The binder covers a surface of the gamma subunit of toluene-4-monooxygenase hydroxylase, from Ectopseudomonas mendocina, where a loop bearing hydrophobic side chains runs into a strand. Neighboring strands, a stretch of helix and several basic loop residues surround this patch. All structures and binding outcomes described here come from computation, not from experiment.

Target sequence: SAFPVHAAFEKDFLVQLVVVDLNDSMDQVAEKVAYHCVNRRVAPREGVMRVRKHRSTELFPRDMTIAESGLNPTEVIDVVFEE

Starting design, a helical minibinder of 94 residues: SDEEKVKEIMKLLSDEELYEENPEIYDKLDEKIIEEIIKIFEENGLPFNDELREKARDVIINGSFKGVPDDIKEILKKVFGKIYELVKKFLGIN

Structure prediction before any mutation:
């Protein structure tokens, strides 16, 4: 099922509306968001990408699905690199 | 209004179908956007840093320039105004 999110990718100055799927894991969500940002406005880098609710101190588990996350459609998420 | 420009920018830059149909145009557009943002910040004595990126994202998320310091607000309005011009130019929209 299509699930829209507003995504703020680390080092991008824009927020993009990205359509993901209820069954996507957070790793899959991060990759879908990166597709729209990396090599466009953001240089590629190595590292694990993590997903969180916008400005939350807690990162979603990588294997958690959107359906399990409690996110609502159109909600704002961050994609950040784990240190 | 400046808020309407921000909304239209987000809509057009997030359009997956247009991007997939026109990847070379979008690549050139993104390159030019970054170039012009840097110019505008430099002309105003400001670095393009994480703080300013965060404020730009806040404008998009909130749909409003409310809460942005006045001097930064005017610079961001110039930035989004320029992005709007570029988006319309590269995508052939009047």
């Amino acid at each position: 099922s299509a699930f829209p999110v507003h995504a703020a990718f680390e080092k991008d100055f824009l927020v993009q509306l990205v359509v993901v799927d209820l069954n996507d894991s957070m790793d899959q969500v991060a990759e879908k968001v990166a597709y729209h940002c990396v090599n466009r406005r953001v240089a590629p880098r190595e590292g694990v990408m993590r997903v969180r609710k916008h400005r939350s101190t807690e990162l979603f588990p990588r294997d958690m699905t959107i359906a399990e996350s409690g996110l609502n459609p159109t909600e704002v998420i961050d994609v950040v690199f784990e240190e | 209004s400046d808020e309407e420009k921000v909304k239209e920018i987000m809509k057009l830059l997030s359009d997956e179908e247009l991007y997939e149909e026109n990847p070379e145009i979008y690549d050139k557009l993104d390159e030019k956007i970054i170039e012009e943002i840097i110019k505008i910040f430099e002309e105003n004595g400001l670095p393009f840093n994480d703080e300013l990126r965060e404020k730009a994202r806040d404008v998009i998320i909130n749909g409003s320039f409310k809460g942005v310091p006045d001097d930064i607000k005017e610079i961001l309005k110039k930035v989004f105004g320029k992005i709007y011009e570029l988006v319309k130019k590269f995508l052939g929209i009047n």

In the starting model, the binder's third and fourth helices gather around target Phe13, its first helix lies against target Gln16 and Leu17, and its acidic side chains meet target Lys11, Arg40, Arg41 and Arg55. Each trial makes a mutation in the working design, the best binder found up to that point.

In trial 1, R57P is predicted to bind far more weakly than the starting design, and is discarded. Binder Arg57, in the fourth helix, lies against target Ala8, Phe13, Leu14 and Val15 and hydrogen bonds to the Asp12 backbone. With proline, the complex cannot be modelled reliably. Proline lacks both arginine's reach and a backbone NH, so it probably removes these contacts and disturbs the helix as well.

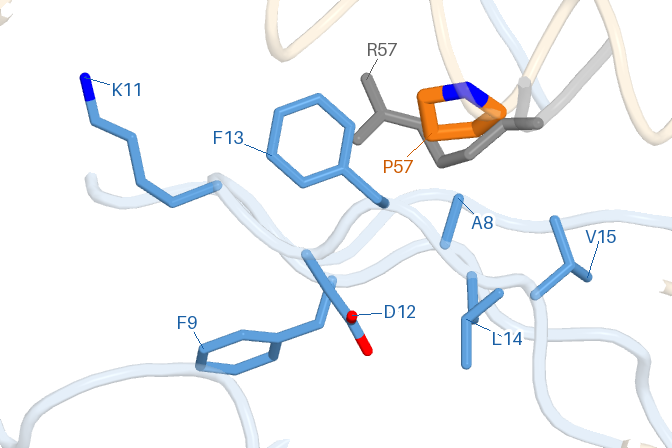
R57P beside target Ala8 and the loop from Lys11 to Val15, with the old side chain gray, the new one orange and target residues blue. Here and below, any dashes link polar atoms that lie close in one sampled model; the text follows the consensus of the predictions, so the two can differ.

Trial 2, I60Q, is expected to help, and the mutant becomes the working design. Binder Ile60, in the fourth helix, offers only nonpolar contact to target Leu14 and Val15. Glutamine preserves that contact and adds hydrogen bonds to the backbone of target Phe13 and Val15. The likely lesson is that even a hydrophobic loop exposes polar main-chain groups, which an amide can satisfy.

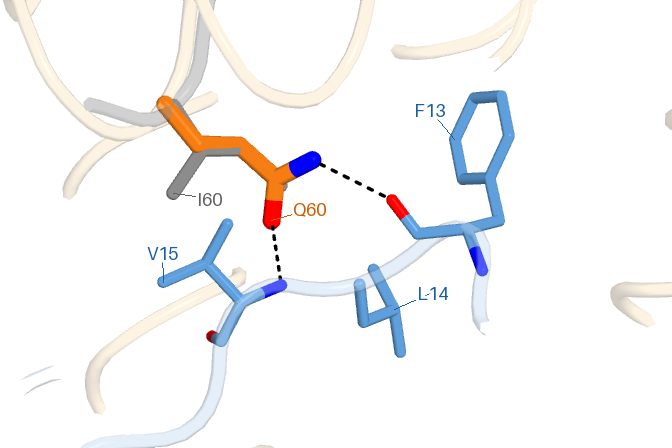
I60Q with target Phe13, Leu14 and Val15.

Y26D, in trial 3, is inferior by the score and is not kept. Binder Tyr26, in the third helix, only grazes target Arg40, whereas aspartate forms a salt bridge with it. Elsewhere, binder Ser14 loses its hydrogen bond to the target Leu17 backbone and binder Leu13 leaves target Leu14, losses that may outweigh the new charge pairing.

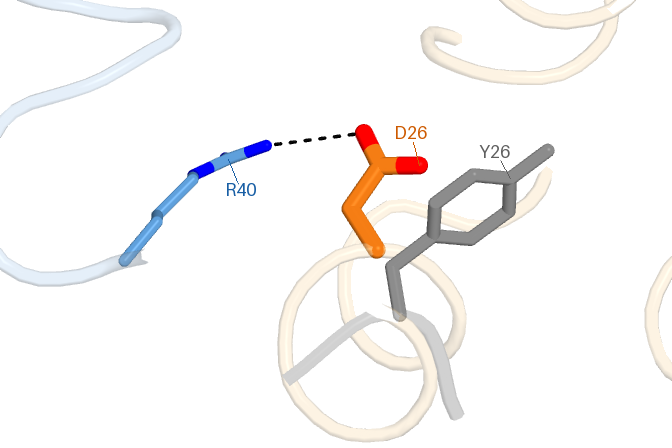
Y26D with target Arg40.

Trial 4 places Y26Q at the same position, and predicted binding is essentially unchanged, so Tyr26 stays. Glutamine is as marginal a neighbor of target Arg40 as tyrosine. The aromatic ring thus seems dispensable, which suggests that the previous penalty comes from introducing aspartate.

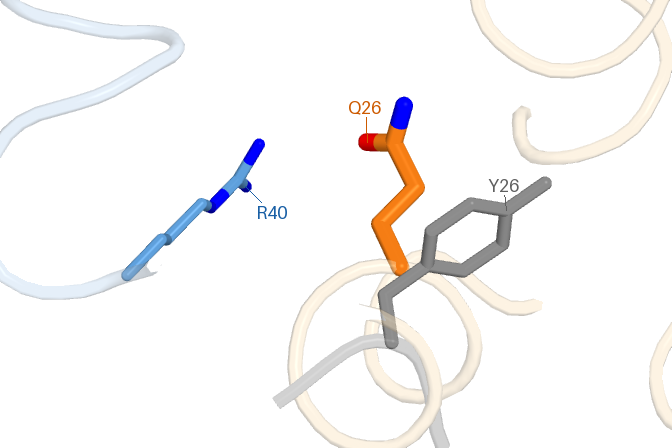
Y26Q beside target Arg40.

With D58E, trial 5 is predicted to bind slightly more tightly, and the mutation is carried forward. This fourth-helix position retains its salt bridge to target Arg55 and gains a hydrogen bond to target His54, plausibly because glutamate reaches one methylene farther. Binder Glu54 loses its own bridge to that arginine, which may limit the benefit.

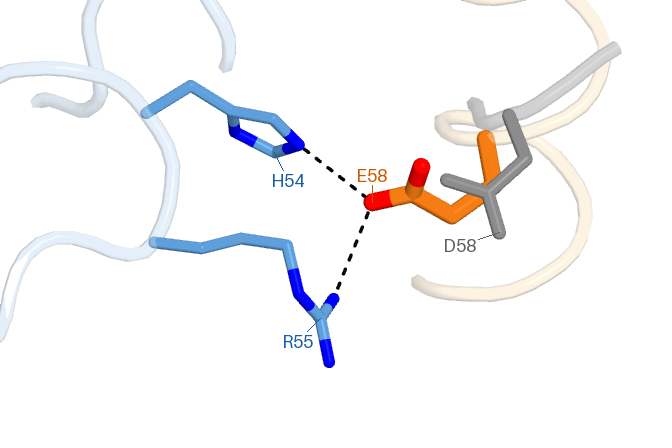
D58E with target His54 and Arg55.

In trial 6, E20V is expected to hurt slightly and is set aside. In the working design, Glu20 of the binder's second helix hydrogen bonds to target Tyr35. Valine is short and nonpolar and finds no consistent partner on the target, so the small cost may reflect the loss of this peripheral bond.

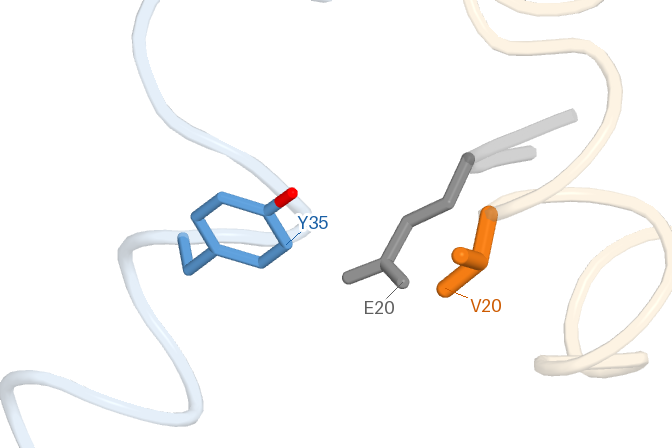
E20V with target Tyr35.

Trial 7, A56L, is superior by the score and enters the working design. Both side chains touch target Phe13 from the fourth helix, but leucine presents more nonpolar surface. The contacts around that ring also rearrange: binder Ile33, Ile34 and Arg57 engage it, while Phe41 and Val79 withdraw. A better-fitting hydrophobic pocket is the likely explanation.

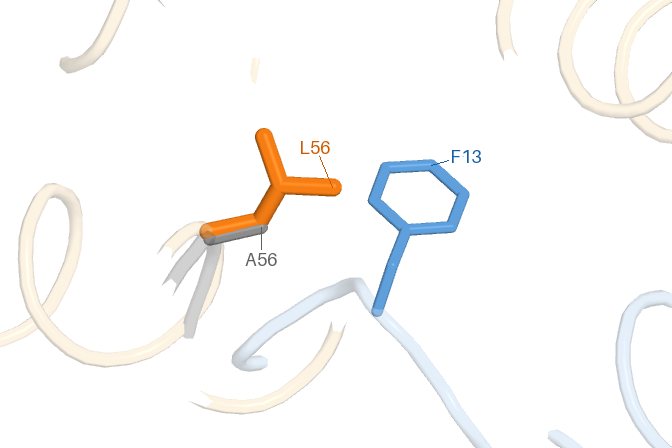
A56L beside target Phe13.

The reversion Q60I, in trial 8, is predicted to bind far more weakly, and Gln60 is retained. Isoleucine rests against target Phe13, Leu14 and Val15 but cannot hydrogen bond to their backbone, and binder Ser14 also loses its hold on target Leu17. Glutamine is thus preferred in two different backgrounds, supporting the inference that nonpolar contact cannot replace its hydrogen bonds.

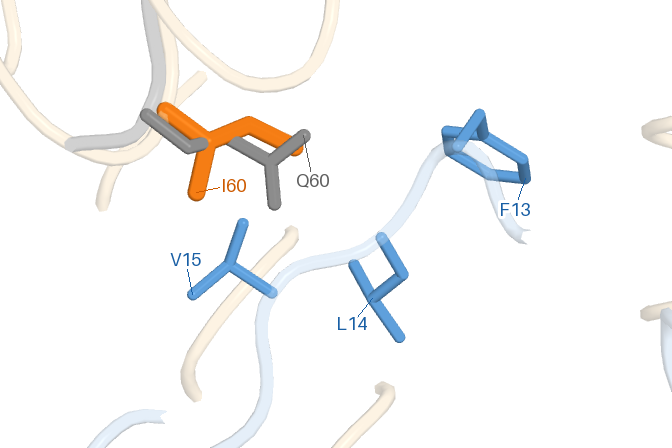
Q60I with target Phe13, Leu14 and Val15.

R57V, in trial 9, is slightly inferior by the score and is dropped. Valine touches only target Phe13, giving up arginine's contacts with Ala8 and Val15 and its bond to the Asp12 backbone. The penalty is much milder than with proline, which suggests that damage to the helix, more than loss of the arginine, explains the result of trial 1.

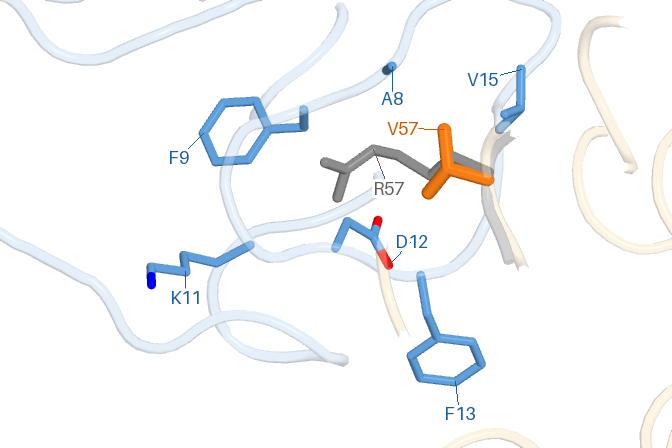
R57V with target Ala8, Asp12, Phe13 and Val15.

Trial 10 introduces E16Y, which is about level by the score and is not adopted. Binder Glu16, in the second helix, leans on target His36. Tyrosine keeps that contact, reaches target Val18, and hydrogen bonds to target Gln16 and the Leu17 backbone. Binder Tyr19 and Ile83 meanwhile lose touch with target Tyr35 and Phe13, respectively, perhaps cancelling the local gain.

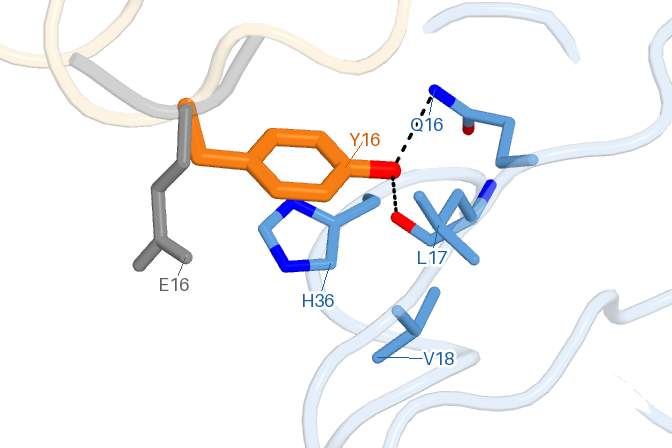
E16Y among target Gln16, Leu17, Val18 and His36.

In trial 11, R53N is expected to hurt, and the arginine stays. Binder Arg53, in the fourth helix, lies against target Lys11 and Phe13, despite sharing the lysine's positive charge. Asparagine removes that apparent conflict and hydrogen bonds to the backbone of target Lys11, Asp12 and Phe13. However, binder Ser14 and Tyr19 lose contacts with target Leu17 and Tyr35, so the shorter residue may fit locally at the expense of the wider interface.

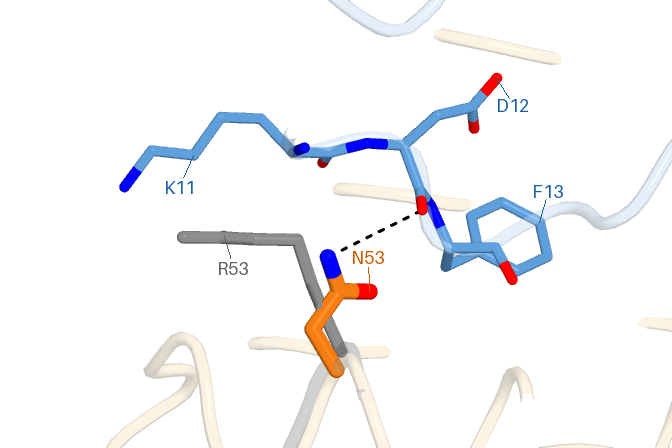
R53N with target Lys11, Asp12 and Phe13.

S14N makes little difference to predicted binding in trial 12, so the working design keeps serine. From the first helix, binder Ser14 hydrogen bonds to the target Leu17 backbone, and asparagine bonds to the Val15 backbone as well. Lost contacts with target His36, Tyr35 and Phe13 elsewhere may offset the addition.

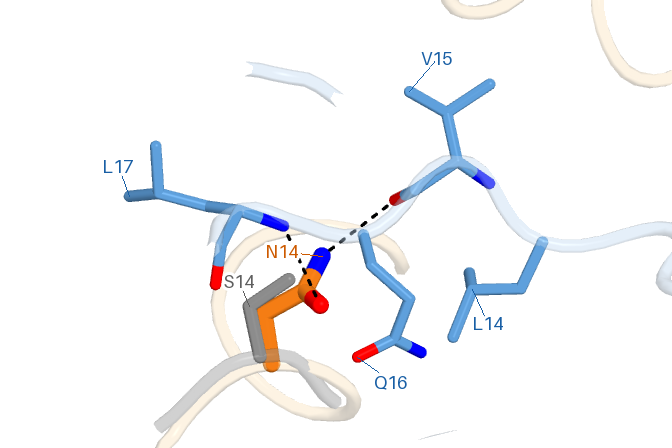
S14N alongside target Leu14, Val15, Gln16 and Leu17.

Trial 13, M10V, is predicted to bind slightly more tightly and is carried forward. Binder Met10, in the first helix, rests on target Val15, whereas the smaller valine only brushes His6 and Val15. No new interaction appears elsewhere, and the contacts do not explain the gain.

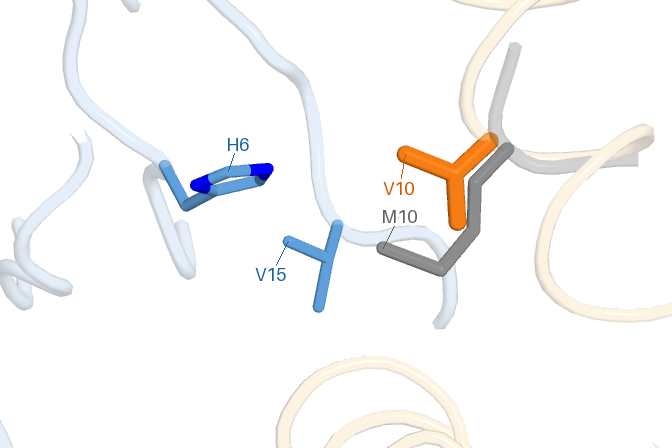
M10V with target His6 and Val15.

In trial 14, D50E is inferior by the score and is rejected. Binder Asp50, in the fourth helix, forms a salt bridge with target Lys11. Glutamate instead hydrogen bonds to that lysine's backbone, and the bridge from binder Glu54 to target Arg55 also disappears. The extra length that seems useful at position 58 may here put the charge out of register with its partner.

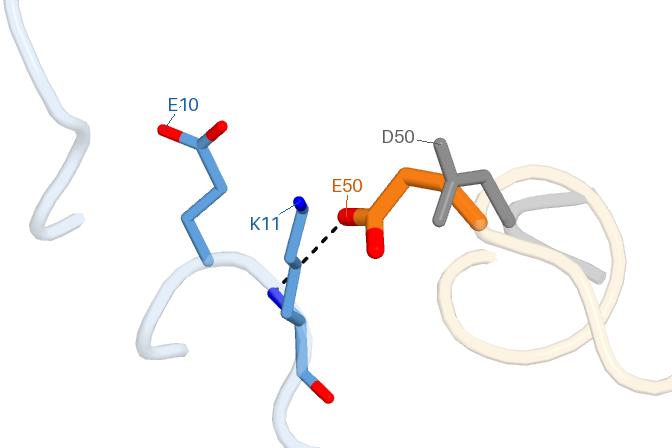
D50E with target Glu10 and Lys11.

R53L, in trial 15, is predicted to bind more weakly and is not kept. Leucine maintains contact with target Lys11 and Phe13 without the charge repulsion, yet contacts with target Leu17, Tyr35 and Arg40 are lost elsewhere. Since both a polar and a nonpolar replacement fall short, the long arginine may help seat the binder as a whole.

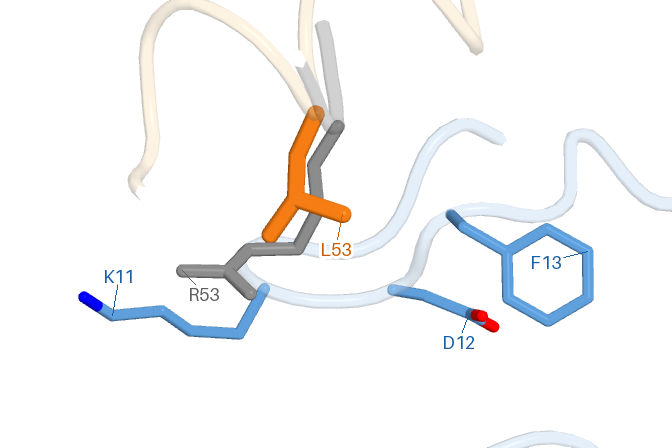
R53L beside target Lys11, Asp12 and Phe13.

Trial 16, L13N, is expected neither to help nor to hurt, and leucine remains. Binder Leu13, in the first helix, touches target Leu14. Asparagine does so too, and adds side-chain and backbone hydrogen bonding with target Gln16. The cost of taking a polar group out of water may balance what these bonds provide.

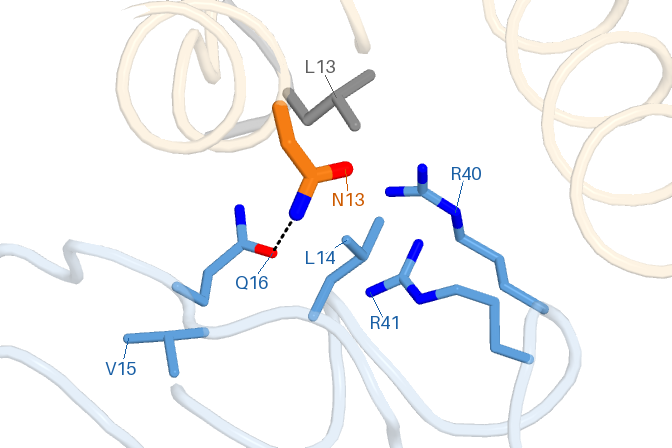
L13N with target Leu14, Val15, Gln16, Arg40 and Arg41.

With S14F, trial 17 is roughly equal by the score, leaving the working design as it is. Phenylalanine gives up serine's hydrogen bond to the target Leu17 backbone and lies against target Leu17 and Val19. Together with S14N, this suggests that the position can use polar or nonpolar contact to similar effect.

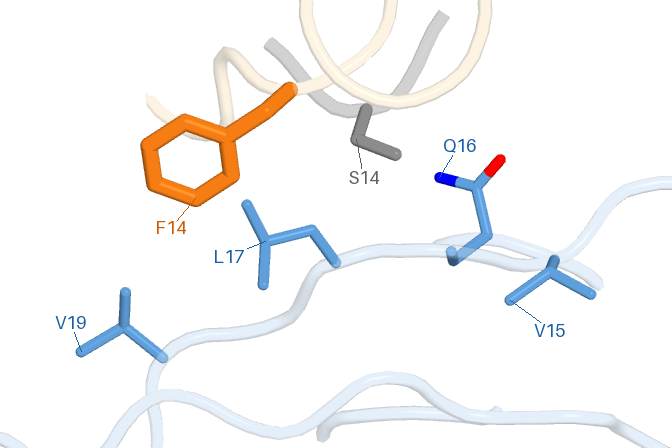
S14F alongside target Val15, Gln16, Leu17 and Val19.

In trial 18, F48Y leaves predicted binding about the same and is not adopted. Binder Phe48 reaches target Phe13 from a loop, while tyrosine only skims Phe13 and Lys11. Binder Ile83 regains contact with the target ring, so the pocket may be able to compensate for a small change at this position.

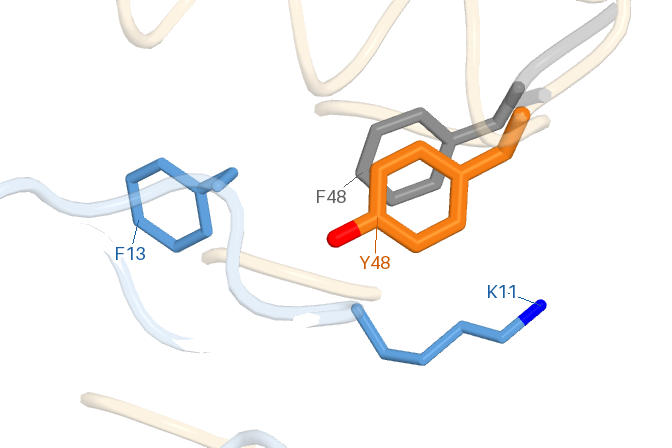
F48Y with target Lys11 and Phe13.

I61N, in trial 19, is predicted to bind far more weakly and is discarded. Binder Ile61, in the fourth helix, nestles against target Val15, His54 and Val76. Asparagine still touches the valines and hydrogen bonds to the histidine, but a polar amide is probably a poor match for this largely nonpolar site. Contacts of binder Ile34, Phe48 and Asp50 with the target are also lost.

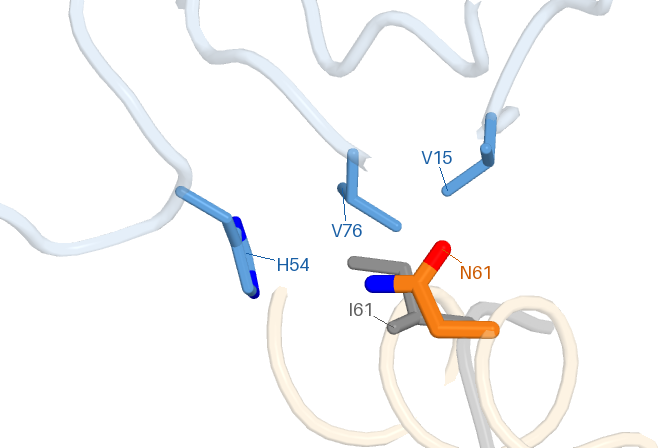
I61N among target Val15, His54 and Val76.

The best design overall is the working design reached in trial 13, carrying M10V, A56L, D58E and I60Q. It is predicted to bind far more tightly than the starting design, and its interface is modelled with confidence.

Final sequence: SDEEKVKEIVKLLSDEELYEENPEIYDKLDEKIIEEIIKIFEENGLPFNDELREKLREVQINGSFKGVPDDIKEILKKVFGKIYELVKKFLGIN

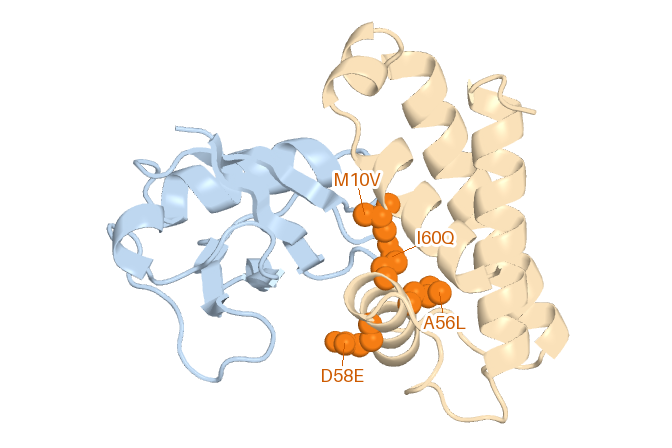
The whole final complex, with the target pale blue, the binder pale orange and the side chains that differ from the start as orange spheres.

The predictions favor a binder that encloses target Phe13 in nonpolar side chains while satisfying the backbone of the loop around it. Binder Ile33, Ile34, Ile37, Phe48 and Leu56 line the pocket, with leucine preferred to alanine at position 56. The fourth helix carries much of the interface: it calls for a hydrogen-bonding glutamine at position 60, a hydrophobic residue at 61, and long arginines at 53 and, less strongly, 57. Around this center, acidic residues meet the target's basic rim, and their length matters. Binder Asp50 is favored opposite target Lys11 and Glu58 slightly favored opposite His54 and Arg55, while Asp30, which is never varied, pairs with target Arg40 and Arg41.

The predictions argue most strongly against proline within the fourth helix, a return to isoleucine at position 60, and a polar amide at 61. They also disfavor aspartate at 26 and, mildly, valine in place of Glu20. Valine has a slight edge at position 10, whereas binder positions 13, 14, 16 and 48 tolerate the substitutions tried without benefit, even where new hydrogen bonds form. An added contact is therefore best judged together with what the rest of the modelled interface gives up.